Designing a minibinder against 2-amino-4-hydroxy-6-hydroxymethyldihydropteridine diphosphokinase

Target, from Gammaproteobacteria: MPRVYIGIGSNIDRENSIRGAVRELTAHYGQLTLSPVYESKALGFEGENFYNLVTGFDSAEPIEQITETLSRIESRLGRVRQENRFSARTLDLDLLLYGDLVQHDDKVNLPHPDIRRYAFVLSPLADIAPDLRHPETGLACAKMWQQFEMGKQEMWKTNFDPRT

Starting binder: RTPEERERNRREFERVRQAMLAELREAVKKRPQLKDTLARIEGTADPDEQVAMLLEVADEQKAHLPGLKLLKSNMAAVLARQ

Computed backbone of the complex, before any changes:
Amino acid sequence: MPRVYIGIGSNIDRENSIRGAVRELTAHYGQLTLSPVYESKALGFEGENFYNLVTGFDSAEPIEQITETLSRIESRLGRVRQENRFSARTLDLDLLLYGDLVQHDDKVNLPHPDIRRYAFVLSPLADIAPDLRHPETGLACAKMWQQFEMGKQEMWKTNFDPRT
Amino acid sequence: RTPEERERNRREFERVRQAMLAELREAVKKRPQLKDTLARIEGTADPDEQVAMLLEVADEQKAHLPGLKLLKSNMAAVLARQ
Repeated sequence: MPRVYIGIGSNIDRENSIRGAVRELTAHYGQLTLSPVYESKALGFEGENFYNLVTGFDSAEPIEQITETLSRIESRLGRVRQENRFSARTLDLDLLLYGDLVQHDDKVNLPHPDIRRYAFVLSPLADIAPDLRHPETGLACAKMWQQFEMGKQEMWKTNFDPRT
Repeated sequence: RTPEERERNRREFERVRQAMLAELREAVKKRPQLKDTLARIEGTADPDEQVAMLLEVADEQKAHLPGLKLLKSNMAAVLARQ
């Protein structure tokens, strides 16, 4: 059964959005491993800070089923424009890893490139899976985090607990 | 909102819109199947309509265009302040 990792992010009504996402994912997948929640600044733009975390769980669902479930949760909690004349979605759920699968085609792009690009993905992933080897770099996530260059990225852990 | 806050938000709207266009232009270099989509978006004169199209592309292509997805979240904050 593959170990699945999902990135969770929000920058509008972010506490409620993330609480709802964790509830929905738990209801569908059962027990979740959760990272700390991180806060980060919107890089290069005026905007609300993001909350981000990573969750891990085991699932036998094929990738297509997982991505459909993530889209459904995003639509329910993020308020899509079609159901509401108001603005943007406030919840992003991103499939980061599906076991050790490496697949880059028109439908699937795993491992997710943001693992290597953004601190708000890599740091929480390394918190819950420090010894997990990224299948393309061959490095443990903790090692990848040790080597990560922050650049202009600004990020810190929060005390927000999405289970409450 | 004060007139000064509205003007700052208008400038940020324009800045994020241009960044989203730039990101899509770069994506077309690696994914030429997006060429017609880019042409339709660049041919759209109304910036609000153009942003709506860019947000749809960001959703459709989230697995492959993570930079555009991030810019979508930035644009969401701009739109919420209008």

All structures and binding outcomes here are computed predictions, and none comes from an experiment.

1. L70Q+L71E underperforms the starting binder by a wide margin in silico, so the start remains the reference, the best design so far. In binder helix 4, L70 rests against target F50 and Y118, and L71 against target F45. The variant cannot be placed reliably on the target, probably because polar side chains suit these aromatic rings poorly.

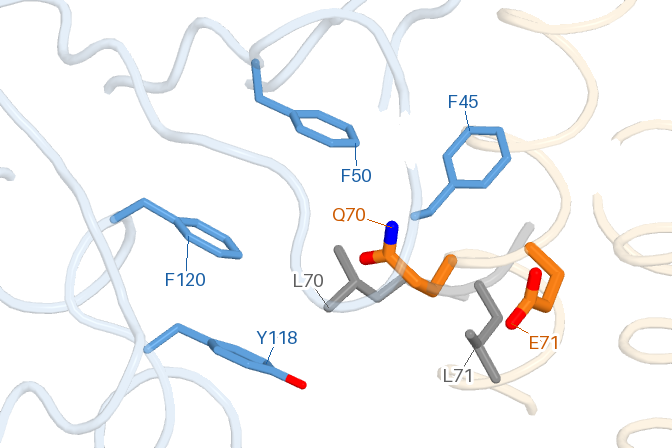
L70Q+L71E near target F45, F50 and Y118, with old side chains gray, new ones orange and target residues blue. Here and below, any dashes link polar atoms that lie close in one sampled model; the discussion ignores those that don't recur across predictions.

2. E12S+A19F underperforms the reference and is dropped. In binder helix 1, E12 touches target F45 and hydrogen-bonds to the backbone of E46, whereas serine only grazes E46. F19 meets target F45, as alanine does. Either the lost contacts or the added bulk could be responsible.

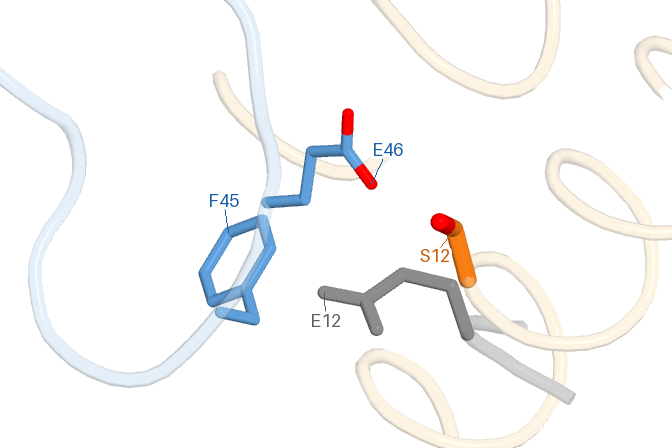
E12S near target F45 and E46.

3. V16H+K72F underperforms badly. Binder V16, in helix 1, lies against target F45, while K72, in helix 4, sits near the like-charged target R89. Removing that repulsion might seem helpful, but the variant has no dependable binding mode, leaving the cause unresolved.

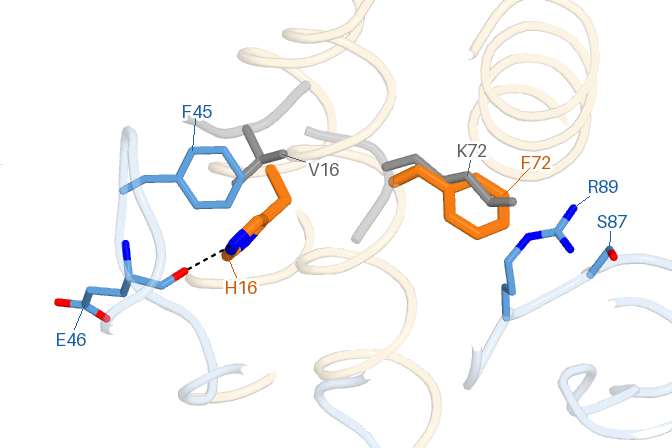
V16H+K72F near target F45 and R89.

4. H64F+S73F outperforms the reference in silico and replaces it. In the binder loop before helix 4, F64 gives up histidine's hydrogen bond to the target D105 backbone but lies along the whole stretch from D105 to N109. In helix 4, F73 keeps its backbone hydrogen bond to target N11 and trades serine's bond to D92 for packing against N11, F50, T90, L91 and D92. Both rings plausibly help by covering more surface, though their shares cannot be separated.

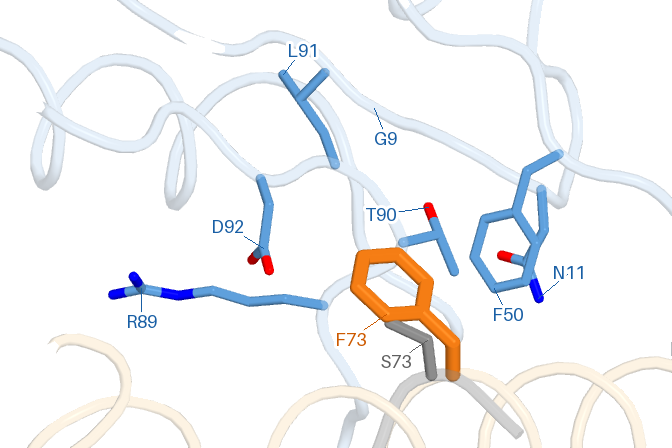
S73F near target N11, F50 and T90 to D92.

5. R31I+F64G underperforms by a large margin. Binder loop residue R31 only brushes target D106, and isoleucine makes no lasting contact. G64 retains just a trace of contact with target N109. Losing the ring is the likelier cause, although glycine may also loosen the loop.

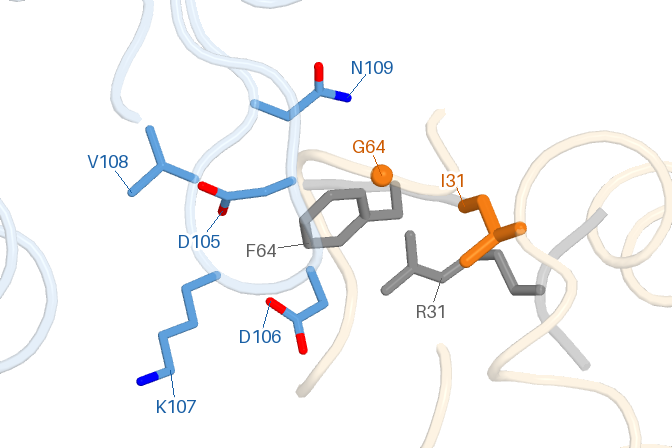
R31I+F64G near target D105 to N109.

6. K69W performs on a par with the reference, which is kept. Binder K69, in helix 4, forms salt bridges with target D92, D94 and D114. Tryptophan instead hydrogen-bonds to D92 and leans on target E74. The binder shifts, and its K62 picks up a salt bridge to target D92, which may offset the lost charge.

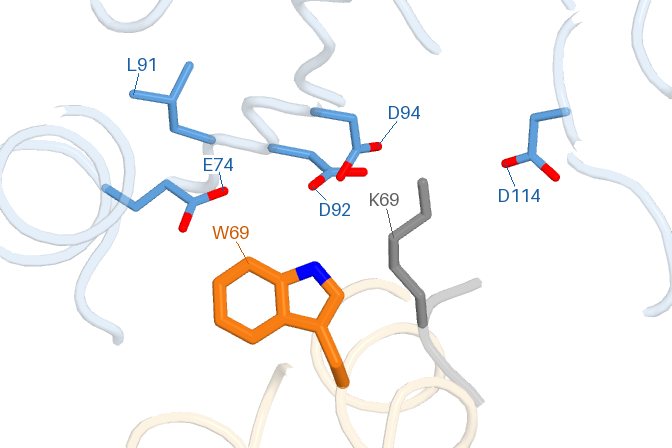
K69W near target E74, D92, D94 and D114.

7. With F64Y+F73V, the design underperforms severely. Binder Y64 adds hydrogen bonds to the target backbone from D105 to V108. V73 touches target F45 and F50 but loses N11 and T90 to D92, and binder V16 and A19 leave target F45. The smaller residue at 73 is a plausible culprit, and the extra hydrogen bonds do not rescue the pair.

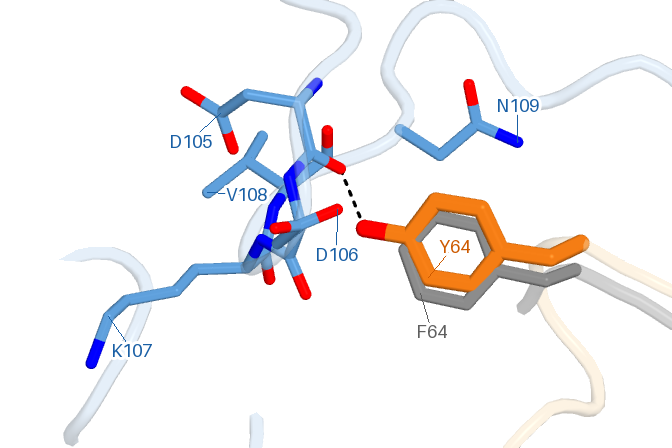
F64Y near target D105 to N109.

8. N74E matches the reference and is not adopted. Either side chain at this helix 4 position touches target F45. Binder V16, A19 and L71 lose that ring, while V51 and L79 gain target F86 and Q82 respectively, so the changes may cancel.

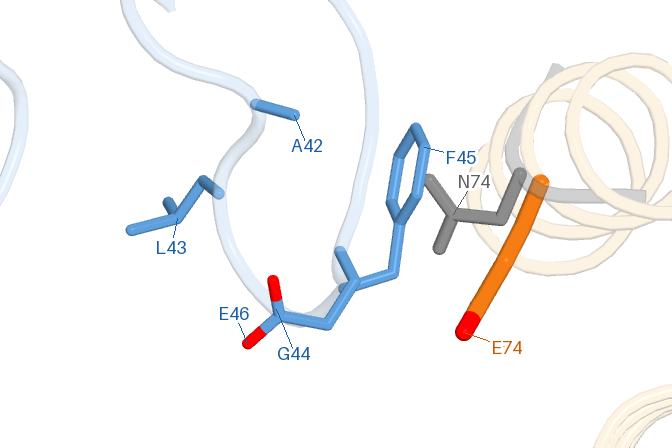
N74E near target F45.

9. L79V outperforms the reference and is carried forward. Late in binder helix 4, leucine contacts only target F86, whereas valine also reaches V80, R81 and Q82. Binder F13 and V51 now meet target F86 too. The shorter side chain apparently lets this part of the binder settle closer.

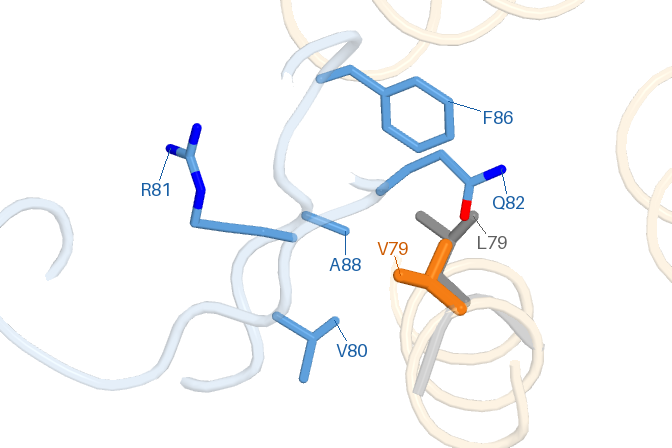
L79V near target V80, R81, Q82 and F86.

10. L55V+Q82N underperforms the new reference. Binder L55, in helix 3, sits against target F86 and A88, and the binder's terminal Q82 hydrogen-bonds to the target's Q82. Neither replacement holds a contact, suggesting that both are too short.

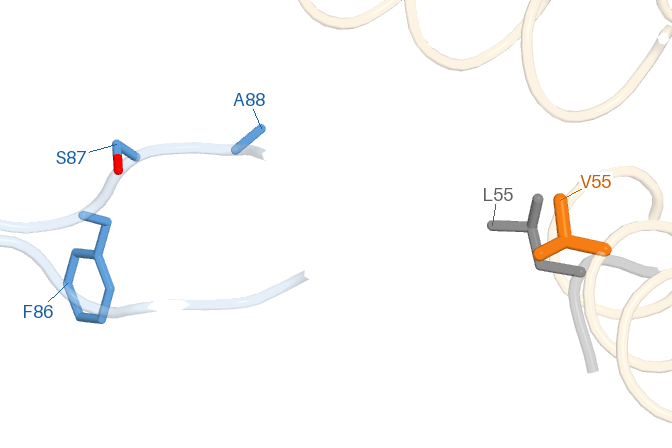
L55V near target F86 and A88.

11. L55F also underperforms in silico. Phenylalanine keeps target F86 and A88, but elsewhere binder Q33 loses its hydrogen bond to target D106, and binder K72 its salt bridge to target D92. The larger ring may displace the binder without finding new partners itself.

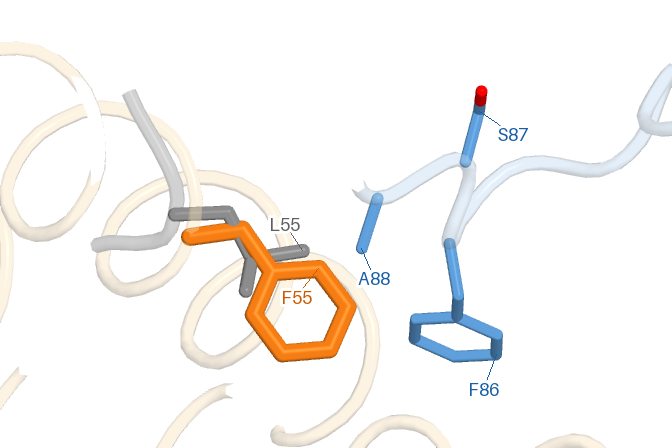
L55F near target F86 and A88.

12. K69R+N74G outperforms the reference and takes its place. Binder K69 bridges target D94 and D114 in the outgoing reference, and arginine engages D92 as well, as might be expected of its broad charged group. G74 nearly loses target F45, which binder F73 now reaches as R15 and V16 withdraw. Either mutation could account for the gain.

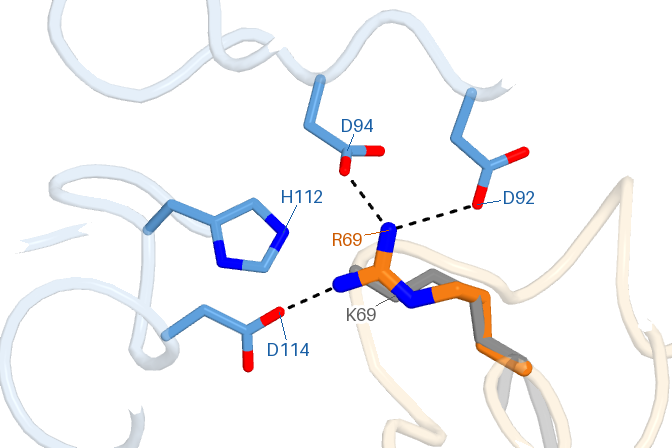
K69R near target D92, D94 and D114.

13. E12L+G74A makes no appreciable difference, and the reference stands. Binder L12 removes a like-charge pairing with target E46 and adds contact with F45, while A74 only skims both. Binder R15 and V16 return to target F45, but F73 leaves it and binder R81 loses its hydrogen bond to the target E46 backbone, perhaps an even trade.

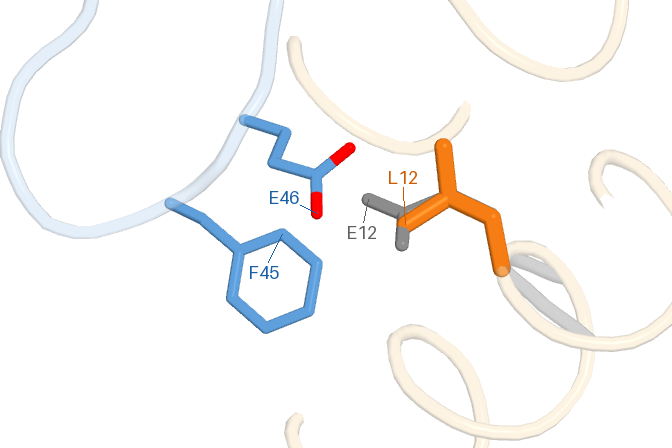
E12L near target F45 and E46.

14. A63S+P66G comes out level with the reference and is set aside. Binder loop residue 63 hydrogen-bonds to target N109 through its backbone, which serine preserves. At the start of helix 4, glycine loses proline's contact with target R117, which therefore seems dispensable.

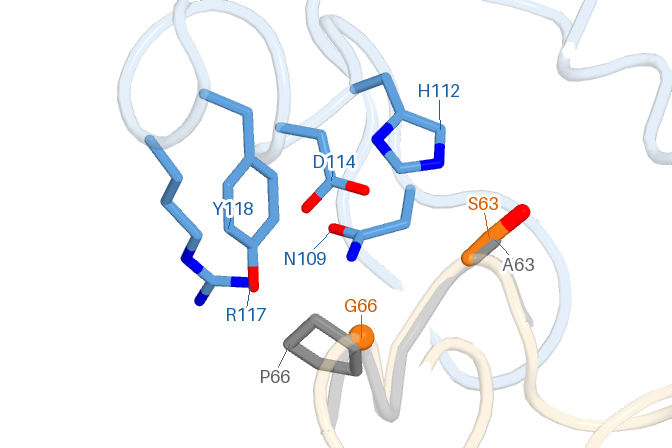
A63S+P66G near target N109 and R117.

15. D59Y underperforms the reference. In binder helix 3, aspartate forms a salt bridge with target R89, despite lying near the acidic D92. Tyrosine lies against target E74 and R79 instead, which seemingly does not repay the lost charge pair.

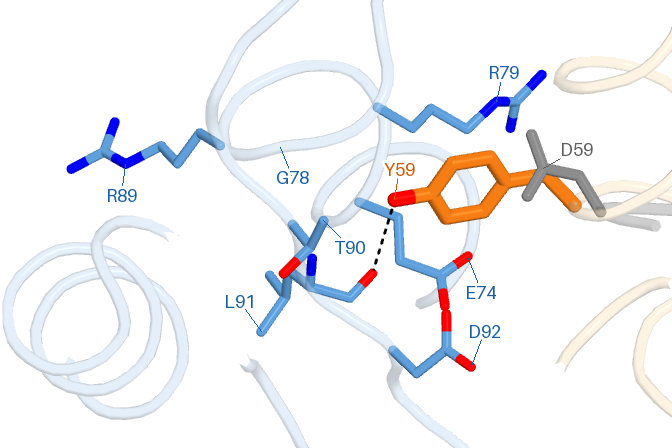
D59Y near target E74, R79, R89 and D92.

16. E12R+A76V likewise underperforms. Binder R12 turns repulsion from target E46 into a salt bridge, and V76, in helix 4, firms up alanine's faint contacts with target I12 and T90. However, binder F73 loses target F45 and L91, and binder F13 loses target F86. These local gains may come at the expense of the overall fit.

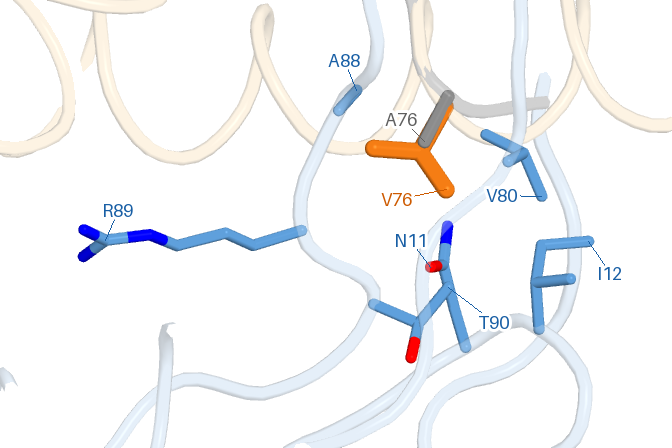
A76V near target I12 and T90.

17. For R15K+F73I, the result is to underperform heavily. Binder R15, in helix 1, only grazes target G44 to E46, and lysine loses even that. I73 keeps target F50 and D92 but gives up the other neighbors and the backbone hydrogen bond to N11. As with valine, a branched aliphatic side chain seems a poor substitute for the ring.

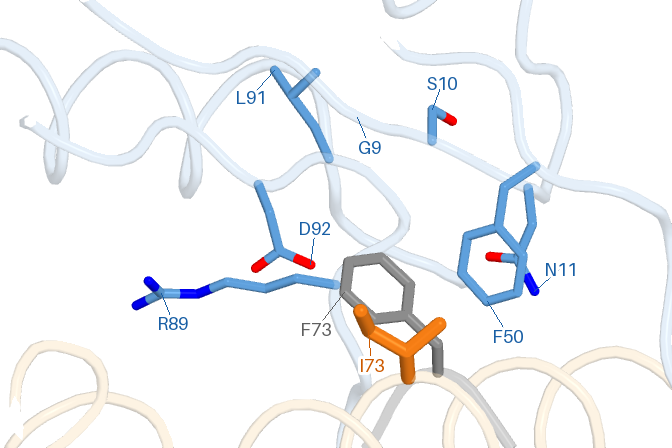
F73I near target N11, F50, L91 and D92.

18. F73R underperforms in silico and is not kept. Arginine preserves the backbone hydrogen bond to target N11, still touches F45 and F50, and adds a salt bridge to D92, but it loses T90 and L91. This single mutation suggests that filling the site matters more than pairing with its charge.

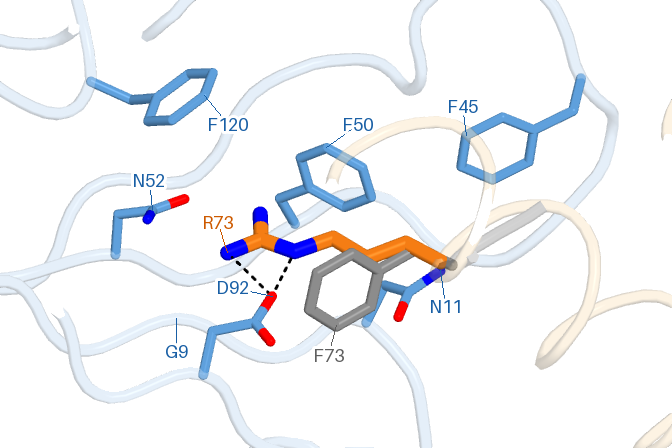
F73R near target N11, F45, F50 and D92.

The best design overall is variant 12, which carries H64F+K69R+S73F+N74G+L79V. It far outperforms the start in silico and has a confidently predicted interface.

Final binder: RTPEERERNRREFERVRQAMLAELREAVKKRPQLKDTLARIEGTADPDEQVAMLLEVADEQKAFLPGLRLLKFGMAAVVARQ

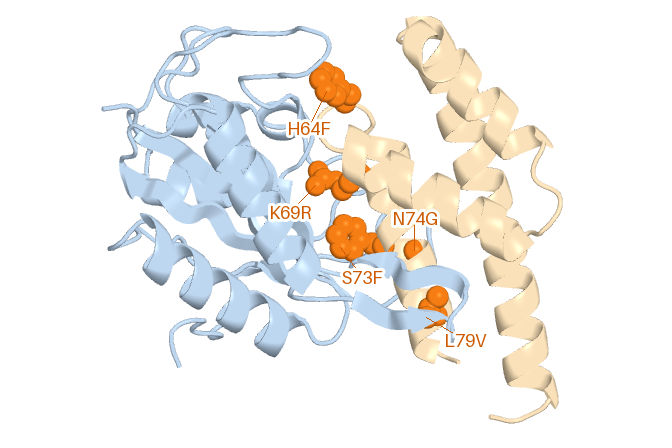
The final complex, with the target pale blue, the binder pale orange and the side chains that differ from the start as orange spheres.

The predictions favor an interface carried by binder helix 4, the loop before it and helix 3. Binder position 73 prefers phenylalanine among target N11, F45, F50 and T90 to D92. Phenylalanine also suits position 64, along target D105 to N109, although it is never tested alone. Around target F86, size matters: compact valine does better than leucine at binder 79, and leucine is preferred at 55.

The favored charges are aspartate at binder 59, facing target R89, and arginine at 69, facing target D92, D94 and D114. Tryptophan at 69 does about as well as lysine, however, and the arginine arrives together with G74. Binder positions 63, 66 and 74 appear tolerant of the changes tried.

The predictions argue against tyrosine at binder 59, phenylalanine at 55 and arginine at 73. From paired mutations, they also caution against making 70 and 71 polar, removing the ring at 64, shortening 55, and placing valine or isoleucine at 73. An added hydrogen bond or salt bridge is not expected to help if it costs close packing.